Interviewer: Which surface of the nucleoid-associated protein COX48_04675 does this antibody Fv cover?

Target: MKQAQEMQKKMEETQEKLKDIIVDASTGGGMVTVKMNCKMDVIDIDIKEEVIKAEDKEILKDLLISAFNEAKRKAESVAQENIGKITGGMNLPGL

Starting design: VH: EVQLQQSGAELVRPGALVKLSCKASGFTSTYNTMHWVKQRPEQGLEWIGRIYLKKGRTIYDPKFQGKASITADTSSNTAYLQLSSLTSEDTAVYYCARLKRINYHFALAYWGQGTSVTVSS VL: DIQMTQSPASLSVSVGETVTITCRASENIYNDLAWYQQKQGKSPQLLVYAADYLADGVPSRFSGSGSGTQYSLKINSLQSEDFGNYYCQHQVFFRPATFGGGTKLEIK

Computed backbone of the complex, before any changes:
Amino acid sequence: MKQAQEMQKKMEETQEKLKDIIVDASTGGGMVTVKMNCKMDVIDIDIKEEVIKAEDKEILKDLLISAFNEAKRKAESVAQENIGKITGGMNLPGL
Amino acid sequence: EVQLQQSGAELVRPGALVKLSCKASGFTSTYNTMHWVKQRPEQGLEWIGRIYLKKGRTIYDPKFQGKASITADTSSNTAYLQLSSLTSEDTAVYYCARLKRINYHFALAYWGQGTSVTVSS
Amino acid sequence: DIQMTQSPASLSVSVGETVTITCRASENIYNDLAWYQQKQGKSPQLLVYAADYLADGVPSRFSGSGSGTQYSLKINSLQSEDFGNYYCQHQVFFRPATFGGGTKLEIK
Repeated sequence: MKQAQEMQKKMEETQEKLKDIIVDASTGGGMVTVKMNCKMDVIDIDIKEEVIKAEDKEILKDLLISAFNEAKRKAESVAQENIGKITGGMNLPGL
Repeated sequence: EVQLQQSGAELVRPGALVKLSCKASGFTSTYNTMHWVKQRPEQGLEWIGRIYLKKGRTIYDPKFQGKASITADTSSNTAYLQLSSLTSEDTAVYYCARLKRINYHFALAYWGQGTSVTVSS
Repeated sequence: DIQMTQSPASLSVSVGETVTITCRASENIYNDLAWYQQKQGKSPQLLVYAADYLADGVPSRFSGSGSGTQYSLKINSLQSEDFGNYYCQHQVFFRPATFGGGTKLEIK
């Protein structure tokens, strides 16, 4: 009972801290950069002027898709690492 | 699956012009970018240029400005490398290579077999 | 345009040894760097993309690392099939996608 309550409190604290951890992903060699926190909020998008032209619309779409999904992958990895530190030595029922 | 089939070996005289081809077969993603790479005997890889096959841009290494011209025929999925004013320095194997998106990143994952060009007087 | 400086130009090593090849870019390439292996008489083959991801079918003894302008390819416990030439290349869009000068890996 007390150990389960301590685990829940640590988990809640970790979840709050995750919003302050920023990851980024760049694609096209820096043409598009997405910054995301580890709660999956998009913080910023940087797009180089070179890719902002009507004839390059499909290139820009591909770069954006790639940057968002790579940022998401990084954020999920960081979140799982932080949660794993809390659960890593203990298997708790119902968590 | 993408396969890149290059045209056959060329034996040409100095001052001549040669046009090499690279035909892509198979389906692709929304991205279709073909690169050309030169390799002289016992030398490293030199990037020549790239073309975005569908209304894309051509970009050349400055060393190949005026030497190389990259074109494409989207109806046949074929890219071309034209080399002009040939000299012994142009004797090399020429590769085509295609950009692939892998896990939201880009790299030259597909390579043709290479075309040997020999410039002989 | 972006210059790629690769070192060493050649290495003579024995099977079982560990080697590191380095590649420096003249400006930040945002981890958009690939490594290729080329055996004599063959087309180049992709080993590593995005600085540290292994291409499909590449043995785990290969690893890439680096960020910014500094990148490395490490080969642990060399096998006889690993001898050949290695090249780095950046994939910055709308720029010439230049190669490093290459590294010839030879059996001692």

Designer: A glycine-rich loop and neighbouring helices, where acidic residues surround hydrophobic ones. All structures and binding changes here are computed, not observed. Numbering is sequential along each chain. Binder residues carry VH or VL; the rest are the target's.

Interviewer: Each design mutates the best so far, the template. Is VH Tyr104→Thr/His105→Asn favourable?

Designer: No, it is predicted to be unfavourable. In CDR-H3, VH Thr104 keeps the tyrosine's contacts with Ser66 and Asn69 and adds a hydrogen bond to Glu70. But VH Asn105 loses the histidine's bond and packing there, perhaps for lack of reach.

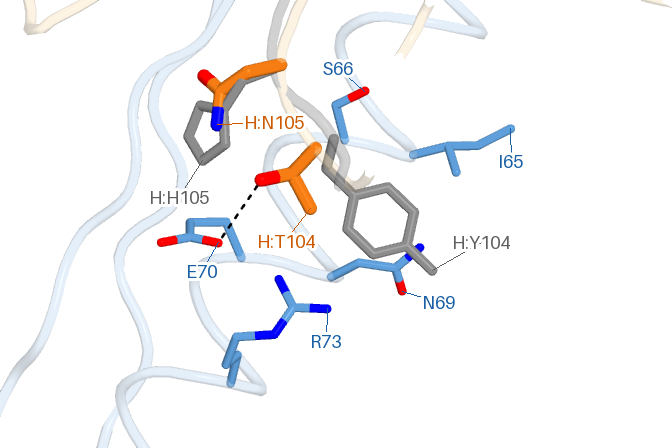
VH Tyr104→Thr/His105→Asn near Ser66, Asn69 and Glu70, with old side chains gray, new ones orange and target residues blue. Each close-up shows one of several predicted models, with close polar atoms joined by dashes; some don't hold up in repeat predictions, and the text doesn't count them.

Interviewer: Imagine VH His105→Tyr/Phe106→Trp. How would affinity compare?

Designer: Predicted affinity is higher, making this the template. VH Tyr105 preserves the bond and packing with Glu70. VH Trp106 extends the phenylalanine's Leu63 contact to Asp62 and Ser66. Broader coverage of the helix plausibly helps, though neither mutation is tested alone.

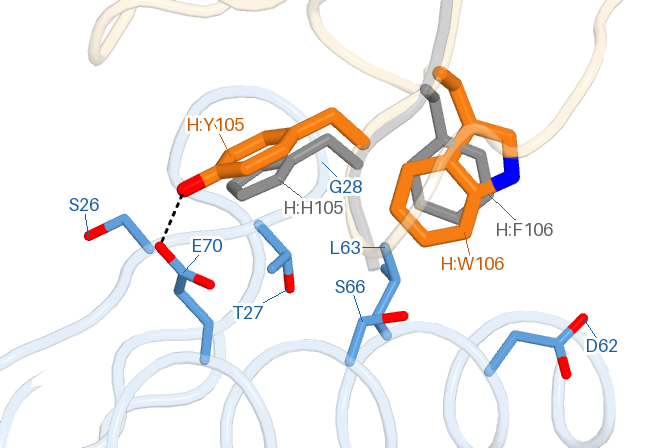
VH His105→Tyr/Phe106→Trp near Asp62, Leu63, Ser66 and Glu70.

Interviewer: My colleague expects poorer binding from VH Tyr31→Thr/Arg57→Lys with VL Tyr53→Leu/Val92→Pro. Do the predictions agree?

Designer: They do. VH residue 31 moves from Ile59 to Glu58, and VH Lys57, though still positive, loses the CDR-H2 salt bridges to Glu55 and Asp56. Neither new VL residue holds a contact. The whole pose shifts, obscuring individual effects.

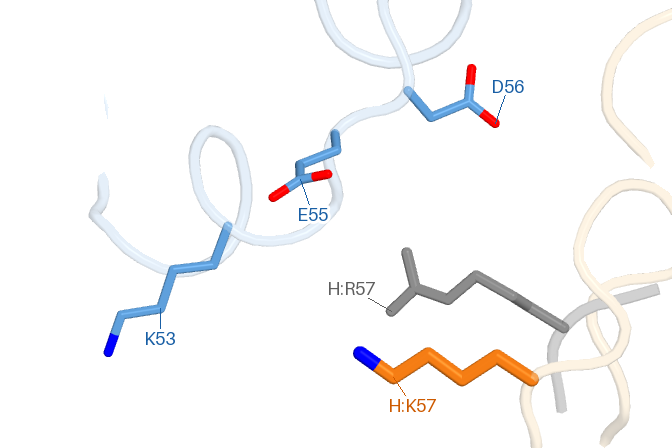
VH Arg57→Lys near Glu55 and Asp56.

Interviewer: Is VH Arg101→Tyr/Tyr105→Arg with VL Tyr53→Phe/Phe93→Ile predicted to bind more strongly?

Designer: No, it is modelled as weaker. VH Arg105 only grazes Glu70 despite their opposite charges. In CDR-L3, VL Ile93 loses the phenylalanine's packing on Ile59 and Leu63 and its backbone bond to Gly28. Either loss could matter; the other mutated positions were already marginal.

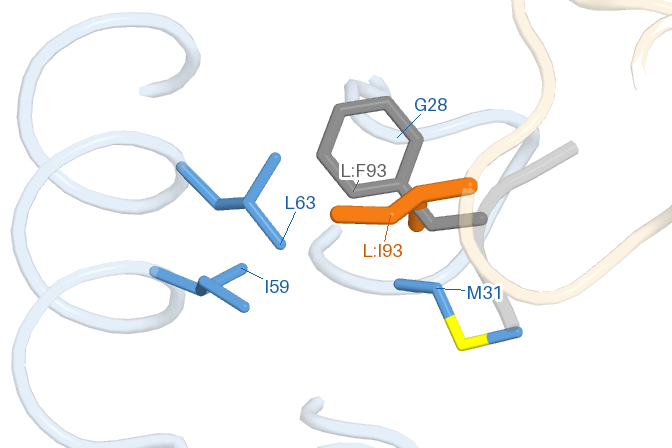
VL Phe93→Ile near Gly28, Met31, Ile59 and Leu63.

Interviewer: What would you anticipate from VH Tyr104→Ser with VL Asp32→His/Val92→His/Phe94→Ile?

Designer: A large predicted decline, with no reliable placement of the binder. The mutations remove aromatic rings from the helix and from the Met31, Val51 and Ile59 patch, while putting bulkier residues beside Gly29. Their effects cannot be separated.

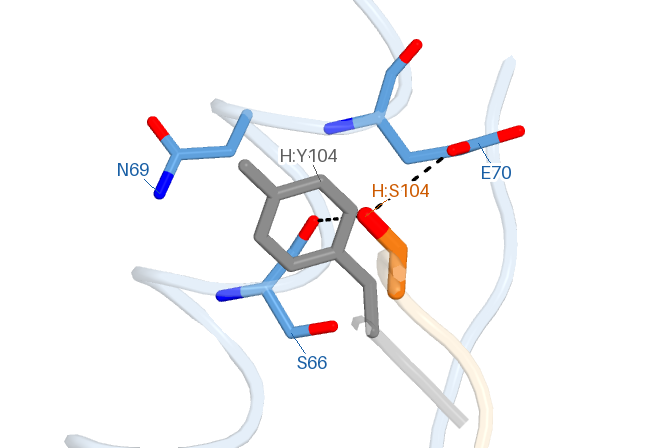
VH Tyr104→Ser near Ser66, Asn69 and Glu70.

Interviewer: Is VL Ile29→Thr/Asp32→Asn a favourable change?

Designer: It is predicted to be neutral, so the template stays. In CDR-L1, VL residue 29 remains peripheral, and VL Asn32 rests against Gly29 without the aspartate's hydrogen bond. That bond may be dispensable. Meanwhile, VH Lys54 replaces VH Arg57 as Asp56's salt-bridge partner.

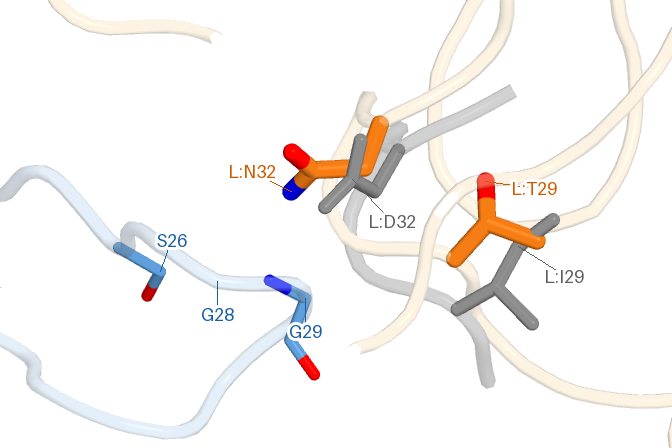
VL Ile29→Thr/Asp32→Asn near Ser26, Gly28 and Gly29.

Interviewer: Suppose the only differences are VH Met34→Ser and VL Gln91→Leu. What happens to affinity?

Designer: It rises in the prediction, and this becomes the template. Contacts don't explain why: neither new residue steadily touches the target, and the old glutamine only brushed Gly28.

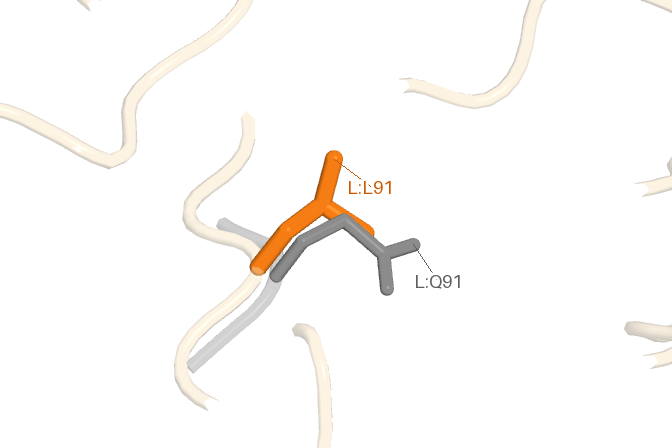
VL Gln91→Leu, with no target residue close enough to draw.

Interviewer: Is my colleague right to expect weaker binding from VH Leu53→Phe with VL Val92→Pro?

Designer: Yes, according to the prediction. VH residue 53 is out of contact either way. VL Pro92 loses the valine's packing on Gly29, and VL Asp32 loses its bond there. Proline restricts the backbone and may fit poorly in this particular loop context.

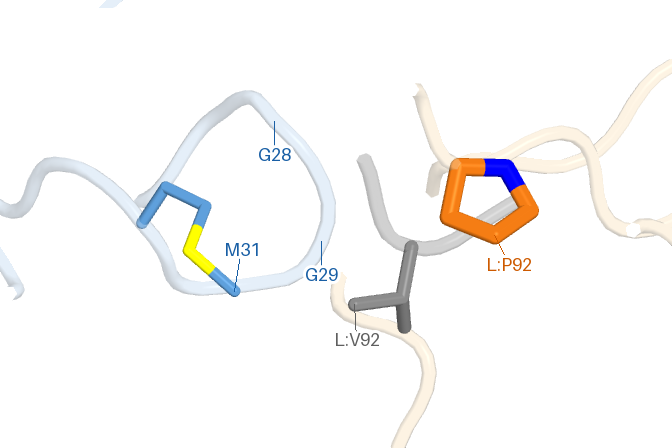
VL Val92→Pro near Gly28, Gly29 and Met31.

Interviewer: Does VL Ile29→Leu/Tyr30→Gly/Tyr53→Phe/Val92→Ile give stronger predicted binding?

Designer: No, it is modelled as far weaker. VL Gly30 removes the ring lying across Ser26, Gly29 and Gly30, a likely cost because a glycine loop offers exposed backbone for flat packing. In CDR-L2, VL Phe53 lacks the hydroxyl that bonded to Glu70 and Arg73. The pose shifts, and new salt bridges evidently don't compensate.

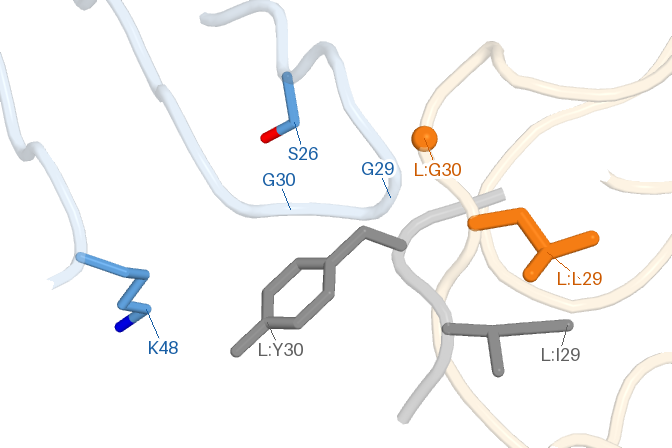
VL Ile29→Leu/Tyr30→Gly near Ser26, Gly29 and Gly30.

Interviewer: What would you expect from VH Arg57→Ser with VL Tyr30→Ile/Phe93→Asp/Phe94→His?

Designer: A steep predicted decline, leaving the pose uncertain. The arginine that paired with Asp56 is gone, as is the ring over the glycine loop. Polar residues replace the phenylalanines against Ile59, and aspartate probably suits this acidic neighbourhood badly.

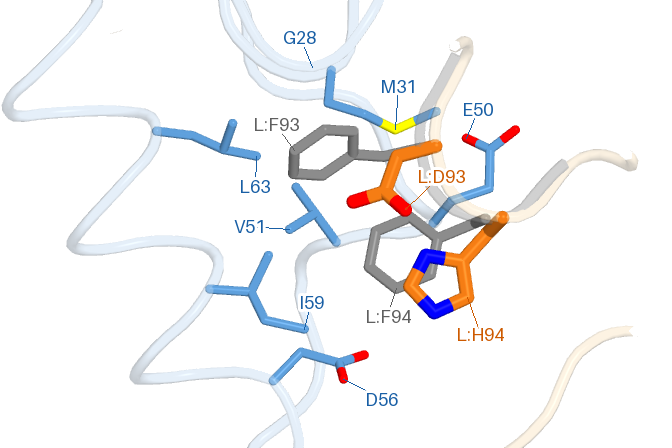
VL Phe93→Asp/Phe94→His laid onto the template's pose, near Met31, Ile59 and Leu63.

Interviewer: Would VH Arg57→Lys with VL Phe94→Thr be favourable?

Designer: No, the prediction is strongly unfavourable. VH Lys57 keeps the Asp56 salt bridge and adds Glu55. VL Thr94 gains a hydrogen bond to Glu50 but abandons the phenylalanine's packing on Met31, Val51 and Ile59. I infer that polar gains cannot replace that hydrophobic cover.

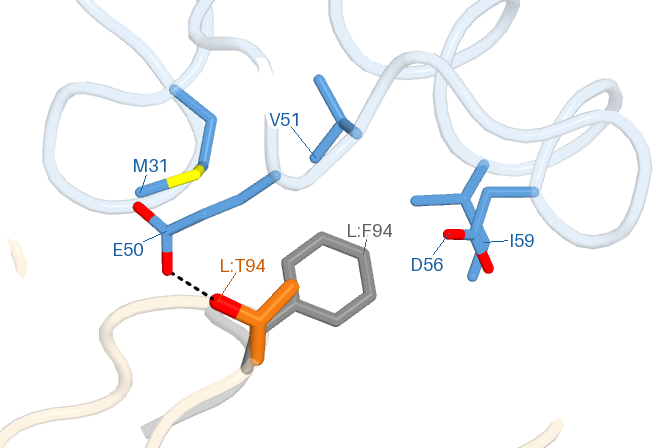
VL Phe94→Thr near Met31, Glu50, Val51 and Ile59.

Interviewer: Imagine VH Leu53→Phe/Ile102→Leu with VL Leu91→Gln/Val92→Pro. How does affinity compare?

Designer: Computed affinity is higher, and this is the new template. VL Pro92 now keeps the Gly29 contact, and VL Arg95 gains packing on Met31 and a salt bridge to Glu50. The other mutated residues make no steady contact. VH Phe53 and VL Pro92 fared worse earlier, so adding VH Leu102 and restoring VL Gln91 changes the result, perhaps by reshaping the loops.

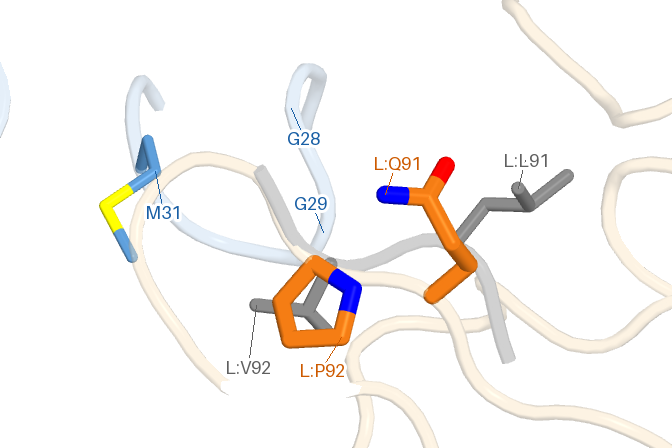
VL Leu91→Gln/Val92→Pro near Gly28, Gly29 and Met31.

Interviewer: My colleague predicts poorer binding for VH Tyr52→Val/Tyr104→Asn with VL Tyr53→Glu/Arg95→Ser. Is that so?

Designer: Yes, much poorer in the model, with no dependable pose. The replaced tyrosines engaged Asp56, Ile59 and the helix from Ser66 to Arg73, while the arginine paired with Glu50. VL Glu53 might also repel Glu70.

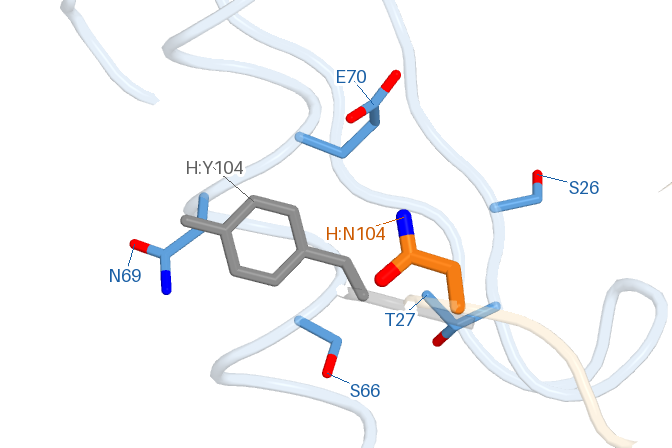
VH Tyr104→Asn near Ser66, Asn69 and Glu70.

Interviewer: Is VH Tyr31→Asn/Tyr104→His with VL Asp32→Ser/Tyr53→Asn predicted to bind more tightly?

Designer: No, predicted binding is far weaker. In CDR-H1, VH Asn31 gives up Ile59. VH His104 moves to Asp62 and Ile65, while VL Asn53 and VH Tyr105 lose their bonds to Glu70. VL Ser32 bonds to Gly29, but that apparently cannot offset the losses.

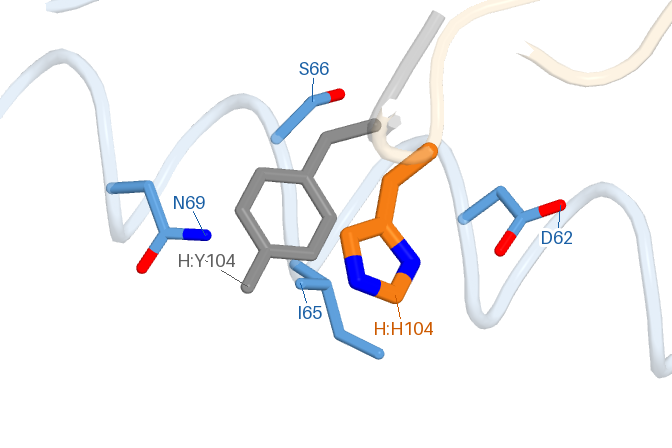
VH Tyr104→His near Asp62, Ile65, Ser66 and Asn69, with the old binder laid onto the new pose.

Interviewer: What outcome do you anticipate for VH Thr30→Ser/Trp106→Phe with VL Phe93→Asn/Arg95→Ala?

Designer: A large computed decline, and no trustworthy pose. VH Trp106 and VL Phe93 both covered Leu63, so shrinking them together may leave it exposed. The mutations also alter the partners of Asp62 and Glu50.

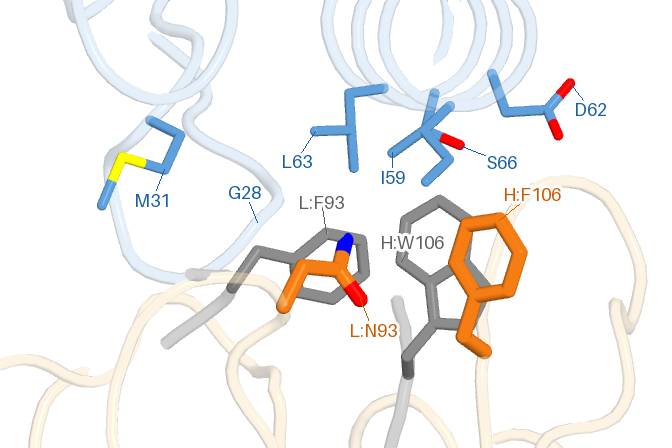
VH Trp106→Phe and VL Phe93→Asn near Gly28, Ile59 and Leu63.

Interviewer: Is VH Thr33→Val/Tyr52→Arg/Arg57→Lys/Tyr105→His favourable?

Designer: No, it is modelled as unfavourable. VH Arg52 and VH Lys57 form salt bridges with Asp56 and Glu55, but the old contacts with Ile59 and Ala54 disappear. VH His105 loses Glu70, and VH residue 33 stays out of contact. Charge pairing again seems insufficient.

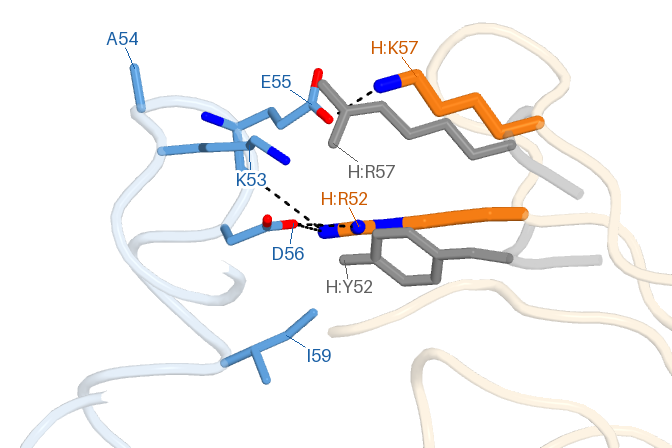
VH Tyr52→Arg/Arg57→Lys near Ala54, Glu55, Asp56 and Ile59.

Interviewer: Picture a design differing only by VH Arg57→Val/Tyr104→Phe. How would its affinity compare?

Designer: Predicted affinity is much lower. VH Val57 loses the arginine's packing and hydrogen bond with Ala54's backbone. VH Phe104 keeps Ser66 but trades Asn69 and Glu70 for Ile65, and VL Phe93 loses Gly28. The arginine's reach, the tyrosine's hydroxyl or both may matter.

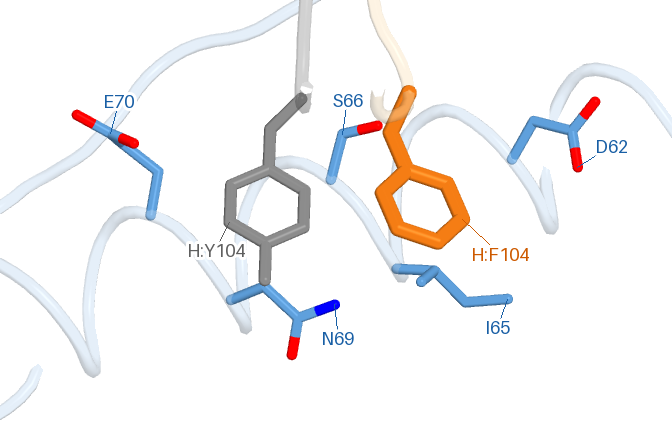
VH Tyr104→Phe near Ile65, Ser66, Asn69 and Glu70.

Interviewer: Which design comes out best?

Designer: The one carrying VH Met34→Ser/Leu53→Phe/Ile102→Leu/His105→Tyr/Phe106→Trp and VL Val92→Pro. It is predicted to bind far better than the start, with moderate confidence in its interface.

Final design: VH: EVQLQQSGAELVRPGALVKLSCKASGFTSTYNTSHWVKQRPEQGLEWIGRIYFKKGRTIYDPKFQGKASITADTSSNTAYLQLSSLTSEDTAVYYCARLKRLNYYWALAYWGQGTSVTVSS VL: DIQMTQSPASLSVSVGETVTITCRASENIYNDLAWYQQKQGKSPQLLVYAADYLADGVPSRFSGSGSGTQYSLKINSLQSEDFGNYYCQHQPFFRPATFGGGTKLEIK

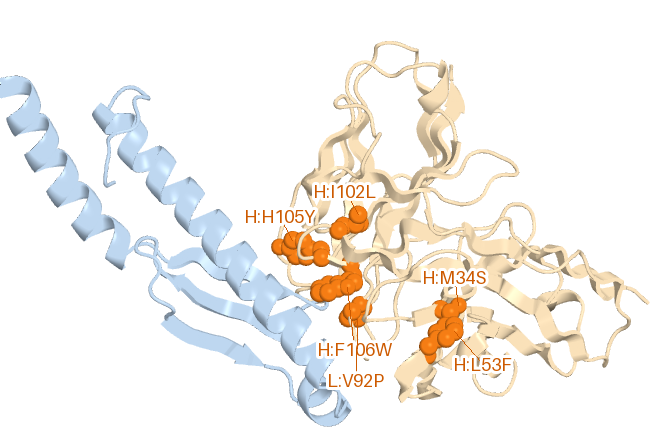
The final complex, with the target pale blue, the binder pale orange and side chains differing from the start as orange spheres.

Interviewer: What does this target want from a binder?

Designer: The predictions favour broad aromatic cover: VL Phe93 and VL Phe94 over Ile59 and the surrounding hydrophobic residues, VH Trp106 against Leu63, and VL Tyr30 across the glycine loop. Tyrosines at VH 52, 104 and 105 and VL 53 supply packing or hydrogen bonds along the acidic surface. Long, basic VH Lys54, VH Arg57 and VL Arg95 meet Asp56, Ala54's backbone and Glu50.

Avoid shrinking those rings or trading their packing for polar contacts, since added salt bridges do not rescue such designs. Most of this evidence comes from combined mutations, and residues without direct contacts can change the outcome, so judge each substitution in its loop context.